Biochemist: The target is ribonuclease HII from Bacillota: MFENYEKDYSKMGFKDIVGIDEVGRGTLFGDVVACAIIMPMDLRIEGIKDSKKLTEKKREKLYEIILEEALAVGVGRVDSDTIDKINIRMATHLAMSKAISNLRDRNGDEVTPDILLIDAEKIESEFTQVSIVKGDDKCYSIACASIVAKVYRDRLCKLWAKEYPGYGLERHKGYATKLHREAIKLYGPSDMHRKSFLKNIGDW

The starting binder is a nanobody: EVQLVESGGGLVQTGDSLRLSCAASGSITNPHYMAWFRQAPGKQRELVARVYRSGVLLYADFAKVRFTISRDTAKQTVYLQMSSLRPEDTAVYYCAVLYNGIQYWGQGTQVTVSS

Modelled complex:
Amino acid sequence: MFENYEKDYSKMGFKDIVGIDEVGRGTLFGDVVACAIIMPMDLRIEGIKDSKKLTEKKREKLYEIILEEALAVGVGRVDSDTIDKINIRMATHLAMSKAISNLRDRNGDEVTPDILLIDAEKIESEFTQVSIVKGDDKCYSIACASIVAKVYRDRLCKLWAKEYPGYGLERHKGYATKLHREAIKLYGPSDMHRKSFLKNIGDW
Amino acid sequence: EVQLVESGGGLVQTGDSLRLSCAASGSITNPHYMAWFRQAPGKQRELVARVYRSGVLLYADFAKVRFTISRDTAKQTVYLQMSSLRPEDTAVYYCAVLYNGIQYWGQGTQVTVSS
Repeated sequence: MFENYEKDYSKMGFKDIVGIDEVGRGTLFGDVVACAIIMPMDLRIEGIKDSKKLTEKKREKLYEIILEEALAVGVGRVDSDTIDKINIRMATHLAMSKAISNLRDRNGDEVTPDILLIDAEKIESEFTQVSIVKGDDKCYSIACASIVAKVYRDRLCKLWAKEYPGYGLERHKGYATKLHREAIKLYGPSDMHRKSFLKNIGDW
Repeated sequence: EVQLVESGGGLVQTGDSLRLSCAASGSITNPHYMAWFRQAPGKQRELVARVYRSGVLLYADFAKVRFTISRDTAKQTVYLQMSSLRPEDTAVYYCAVLYNGIQYWGQGTQVTVSS
């Protein structure tokens, strides 16, 4: 059961309360993706939970409803080259910042957050923020953001699998599975692989 | 023509349970969602619960614990099971259906919860 973060901050006078989470921090391939989202305060979609605990079919269904019910959504991406240049922690923060700057309401208008509820990260931002450890288990809007980010990135992985066949991206979504590591050893890394993550490939 | 027929309202006591039904008739096939709204005297109409075509459920916070929405797709009927009723649940309950971009409304059924 989610804690009442959004309602508690609303009682303190915060209006636009944004939930934020990322996906793809631990992958060998492709972008890290973050989602910023504002959900209605007094409505709850049944079945929302940690995106990793949902089947792909259930995540896709929830994704569609989350987007239909959201008051505002923004997505941010940071590619593998940038990850190599600035490291994964800073790239994750950059993806979150891009998600916030891309935040749009249902009319397509920009939304200025009053407070950010962020899963386990603290970013450089002018906005008031609260870092919530395991926020995707505790905070409804963070859980919604996690599902949106996960489905968004999974769909990118399906496109990437067509552009970079043979690595198994459609199955492992870029994570360091045995299949993925063996493909890298056989074919070499692609230009979308995070080369900074591959320095110990001989020990795999 | 789309018709929504609600039933199951009535006068009950605090703590009682009540089940509302709404049958959609006419040419409705596979609506985007079916829903229950309510309107207490002097208040604005508010969403209680919604069931999407996908089977995903949406609840207002006040309803999440005590109310359950469900649907029989074969009968094109939506239900609202209400438990542990309180005087503040007193309202006219309306069935609604979103079909082909149009939201249709039922006539409403009165639920009155006495203390």

Structural biologist: All structures and effects on binding here are computed predictions, not measurements.

Biochemist: Numbering each chain sequentially, take Y to R at position 52, in the binder's CDR2 loop. Y52 packs against the target's helical I65 and E68 and hydrogen-bonds to E69. Is predicted binding stronger or weaker?

Structural biologist: Much weaker, with no reliable placement on the target. Arginine might seem suited to those glutamates, but its charge probably cannot replace a flat ring resting on I65.

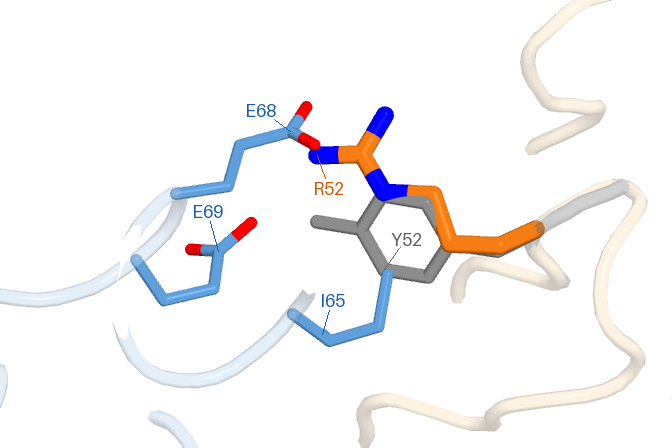
Y to R at position 52, overlaid on the earlier pose near I65, E68 and E69, with the old side chain gray, the new one orange and target residues blue. These views use one predicted model apiece and draw its polar contacts as dashes; the text follows the consensus of the predictions, so the two can differ.

Biochemist: Try L to R at position 58, also in CDR2, where leucine touches the target's L43, R44, I45 and E69. Which is predicted to bind more tightly, this variant or the starting design?

Structural biologist: The starting design, by far. The variant finds no convincing pose, perhaps because it puts a long, charged side chain against the hydrophobic L43 and I45.

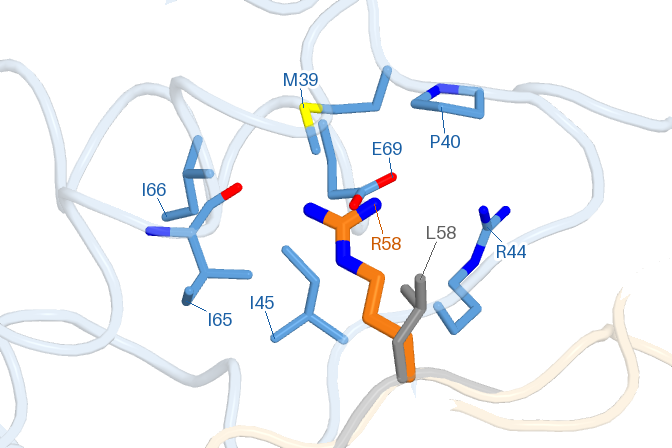
L to R at position 58, overlaid on the earlier pose near target R44, I45 and E69.

Biochemist: Does L to I at position 58, against those same target residues, improve predicted binding?

Structural biologist: No, it makes it worse, and the pose is uncertain. Isoleucine is just as hydrophobic but branches closer to the backbone, so shape seems to matter too.

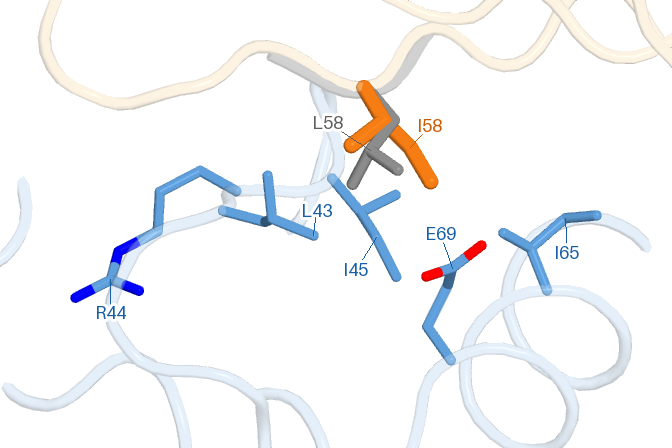
L to I at position 58, with target L43, R44, I45 and E69.

Biochemist: Consider Y to F at position 52, where tyrosine meets the target's I65, E68 and E69. Stronger or weaker in the predictions?

Structural biologist: Far weaker, without a dependable pose. Phenylalanine keeps the ring and lacks only the hydroxyl, which suggests the hydrogen bond to E69 is important.

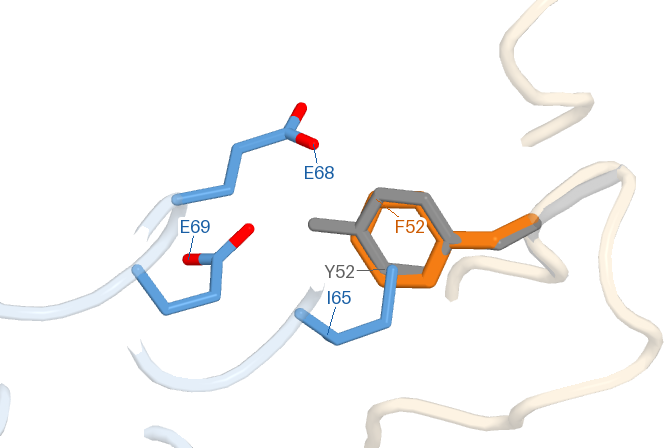
Y to F at position 52, overlaid on the earlier pose near target I65, E68 and E69.

Biochemist: In CDR2, V56 rests against the target's helical L62 and I65. With V to Y at position 56, is the variant or the starting design expected to bind more tightly?

Structural biologist: The starting design, by a wide margin. The variant's placement is unresolved; tyrosine's ring may be too bulky for the space beside the helix.

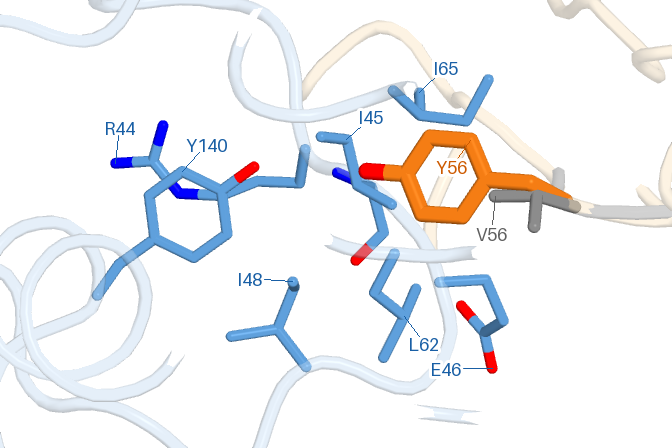
V to Y at position 56, overlaid on the earlier pose near target I45, L62 and I65.

Biochemist: Binder L58 lies between the target's L43 to I45 strand and E69. Does L to F at position 58 help computed binding?

Structural biologist: No, it hurts greatly, and no trustworthy pose emerges. A broad, rigid ring presumably cannot nestle where leucine does.

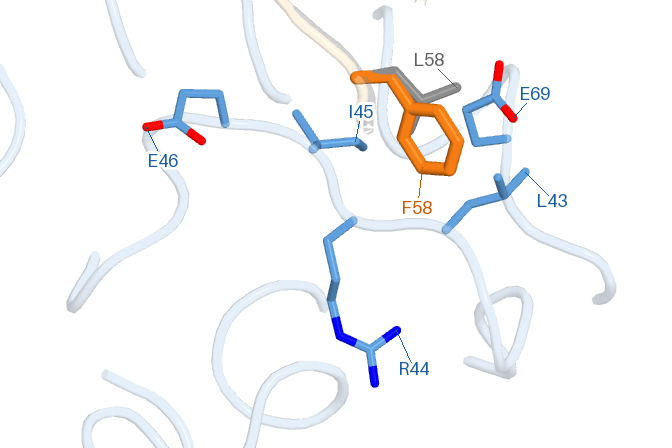
L to F at position 58, overlaid on the earlier pose near target L43, I45 and E69.

Biochemist: What about V to I at position 56, where valine touches the target's L62 and I65? Is modelled binding stronger or weaker?

Structural biologist: Stronger. Isoleucine keeps those contacts and also reaches the target's K61. Its extra carbon likely fills more of the hydrophobic surface while preserving valine's branching. This becomes the best design so far.

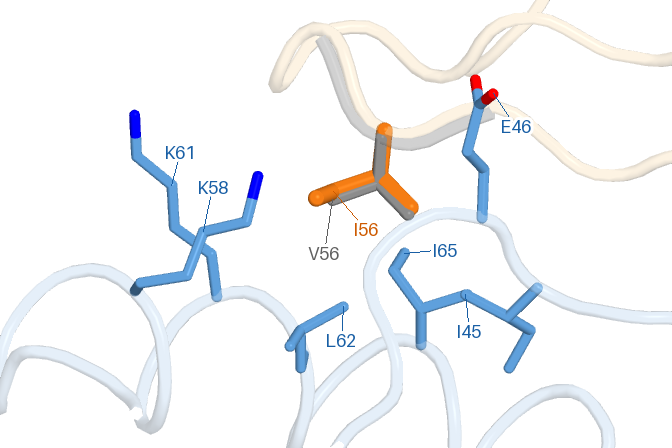
V to I at position 56, with target K61, L62 and I65.

Biochemist: Now Y to H at position 52, replacing the tyrosine against the target's I65, E68 and E69. Which has tighter predicted binding, this variant or the best design so far?

Structural biologist: The best design so far. Histidine still packs on I65 but loses E68 and the bond to E69, probably because it is too short. Elsewhere, binder I56 gains contact with target K58, while binder L58 loses target R44.

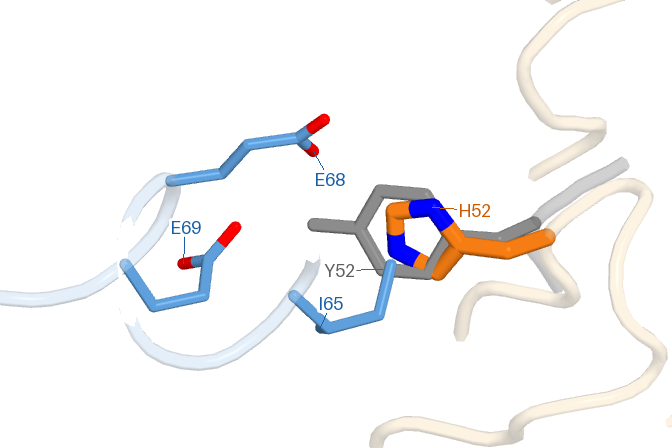
Y to H at position 52, with target I65, E68 and E69.

Biochemist: With I56 in place, binder L58 still touches the target's L43, R44, I45 and E69. Does L to I at position 58 improve predicted binding here?

Structural biologist: No, it makes it much worse, and the pose is again uncertain. The branch position apparently fits poorly in either background.

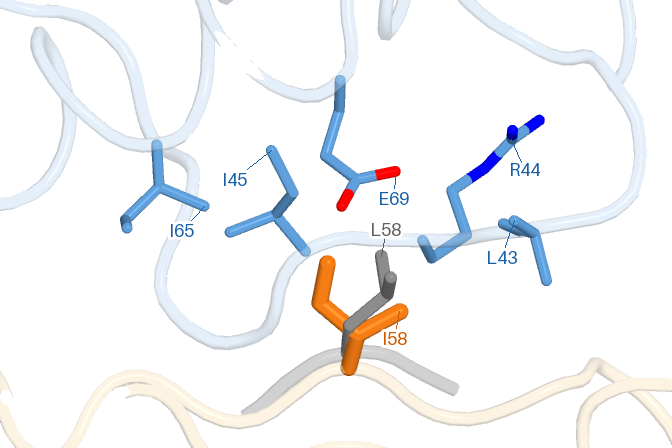
L to I at position 58 in the I56 design, with target L43, I45 and E69.

Biochemist: And L to Q at position 58, against that same patch? Would you expect stronger or weaker binding?

Structural biologist: Much weaker, with no settled pose. Glutamine is near leucine in size, but its polar amide is probably a poor partner for the target's L43 and I45.

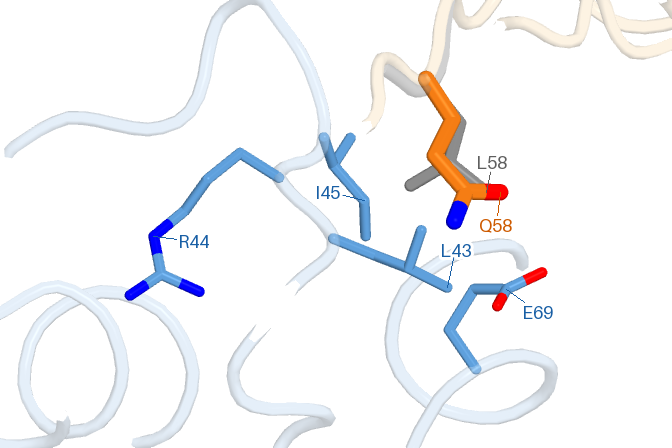
L to Q at position 58, overlaid on the earlier pose near target L43, I45 and E69.

Biochemist: Binder I56 packs against the target's K61, L62 and I65. Compare I to R at position 56 with the best design so far: which is modelled as tighter?

Structural biologist: The best design so far, by a long way. The variant cannot be placed reliably. Arginine is likely too long for this spot, and brings positive charge near K61.

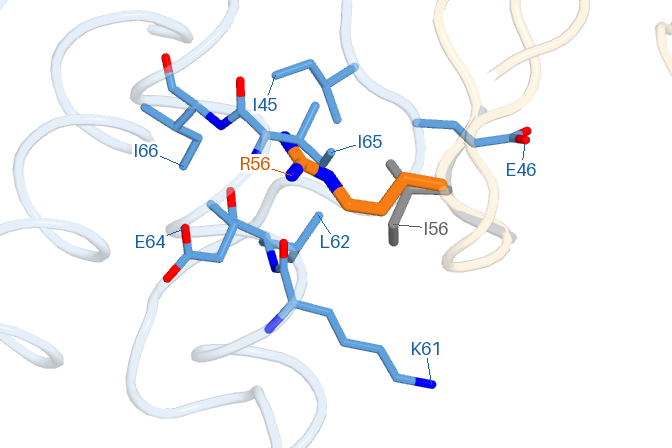
I to R at position 56, overlaid on the earlier pose near target K61, L62 and I65.

Biochemist: In CDR2, L57 packs on the target's E46, and their backbones hydrogen-bond. Does L to Q at position 57 improve expected binding?

Structural biologist: No, it worsens it sharply, leaving the pose in doubt. Glutamine could make the same backbone bond, so the contacts don't fully explain this. Leucine's packing may steady the pairing.

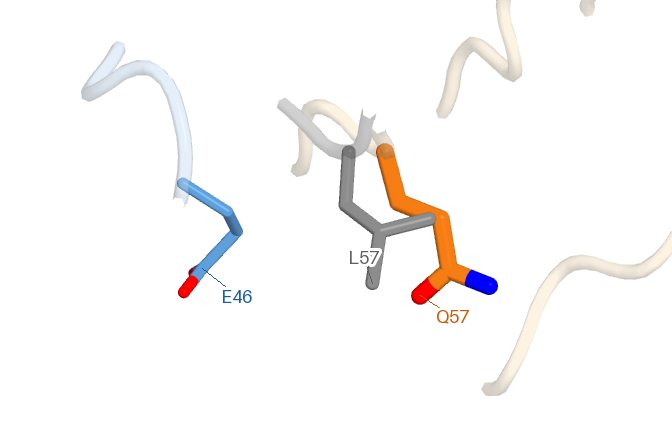
L to Q at position 57, with target E46.

Biochemist: Take Y to N at position 52, where tyrosine spans the target's I65, E68 and E69. Stronger or weaker, as predicted?

Structural biologist: Far weaker, with no credible pose. Asparagine can hydrogen-bond, but it presumably lacks both the reach to E69 and the surface to cover I65.

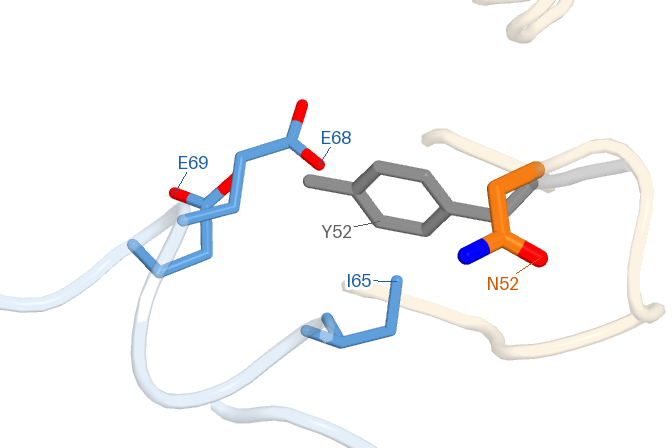
Y to N at position 52, overlaid on the earlier pose near target I65, E68 and E69.

Biochemist: In CDR2, S54 only grazes the target's K61 and I65. With S to N at position 54, is the variant or the best design so far predicted to bind more tightly?

Structural biologist: The variant, by a large margin. N54 packs against both residues; its backbone hydrogen-bonds to K61, and its side chain to K61's backbone. The longer amide probably anchors the loop where serine falls short. The substitution is carried forward.

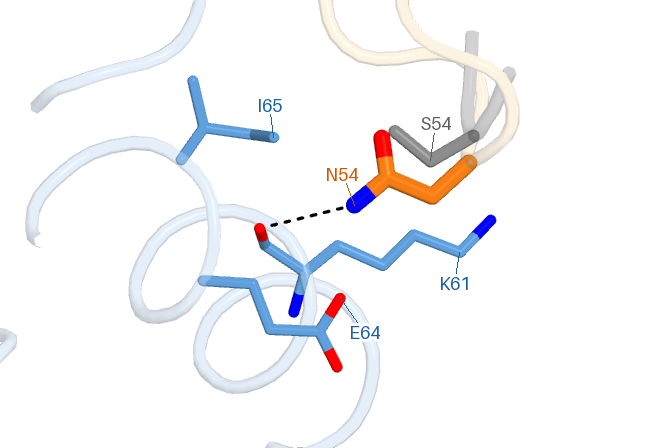
S to N at position 54, with target K61, E64 and I65.

Biochemist: In the binder's CDR3 loop, L98 has no consistent contact with the target. Does L to K at position 98 improve computed binding?

Structural biologist: Yes. Lysine makes no lasting contact either, so the interface doesn't explain the gain, and any effect may be indirect. K98 joins I56 and N54 in the best design so far.

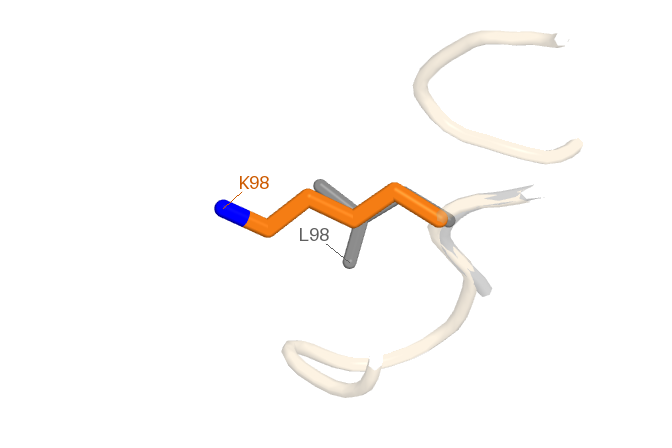
L to K at position 98, with no target residue close enough to be drawn.

Biochemist: Consider I to F at position 56, where isoleucine meets the target's K61, L62 and I65. Is predicted binding stronger or weaker?

Structural biologist: Much weaker, and the placement is unreliable. With tyrosine and arginine faring similarly, the site seems to accept only compact side chains.

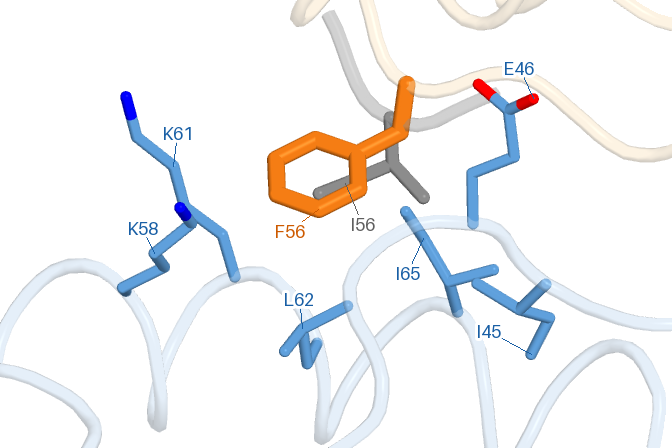
I to F at position 56, with target K61, L62 and I65.

Biochemist: In this design, L58 retains its contacts with the target's L43, R44, I45 and E69. Which should bind more tightly in the predictions, the variant with L to F at position 58 or the best design so far?

Structural biologist: The best design so far, by far. Phenylalanine again yields no convincing pose, so the gains elsewhere apparently don't compensate for its shape.

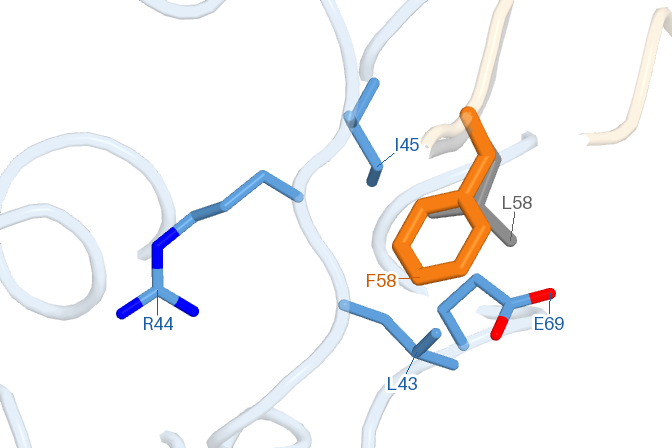
L to F at position 58, overlaid on the earlier pose near target L43, R44, I45 and E69.

Biochemist: Which design is best overall?

Structural biologist: The one carrying N54, I56 and K98. It has a confidently modelled interface and is predicted to bind far better than the start: EVQLVESGGGLVQTGDSLRLSCAASGSITNPHYMAWFRQAPGKQRELVARVYRNGILLYADFAKVRFTISRDTAKQTVYLQMSSLRPEDTAVYYCAVKYNGIQYWGQGTQVTVSS

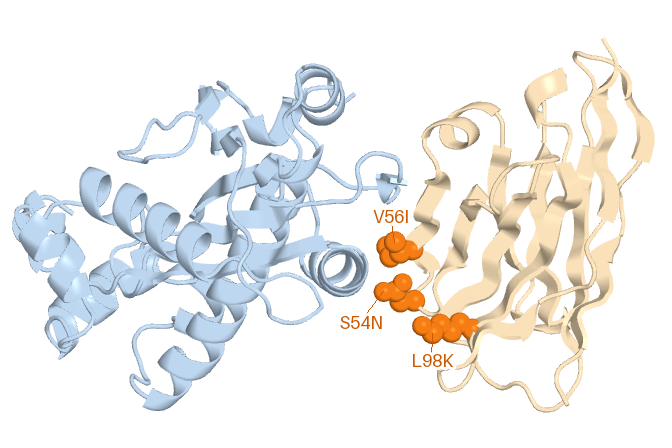
The final complex, with the target pale blue, the binder pale orange and side chains that differ from the start as orange spheres.

Biochemist: What does this target want from a binder?

Structural biologist: The predictions favor a CDR2 that fits closely against the target's K61 to E69 helix and L43 to I45 strand. On the binder, that means tyrosine at 52 for both ring and hydroxyl, asparagine at 54 to hydrogen-bond with the helix, a compact hydrophobic residue at 56, preferably isoleucine, and leucines at 57 and 58. Lysine at 98 is also favored, for unclear reasons.

Binder L57, Y59 and D61 pair backbones with target E46, R44 and D42. Salt bridges join binder R50 to target E69 and binder D61 to target K7, while binder H32 hydrogen-bonds to target E68. Of these binder residues, only L57 is tested by substitution.

The predictions argue against aromatic rings or arginine at 56 and 58, glutamine at 57 or 58, and even conservative swaps at 52 and 58, where matching the general chemistry does not seem to be enough.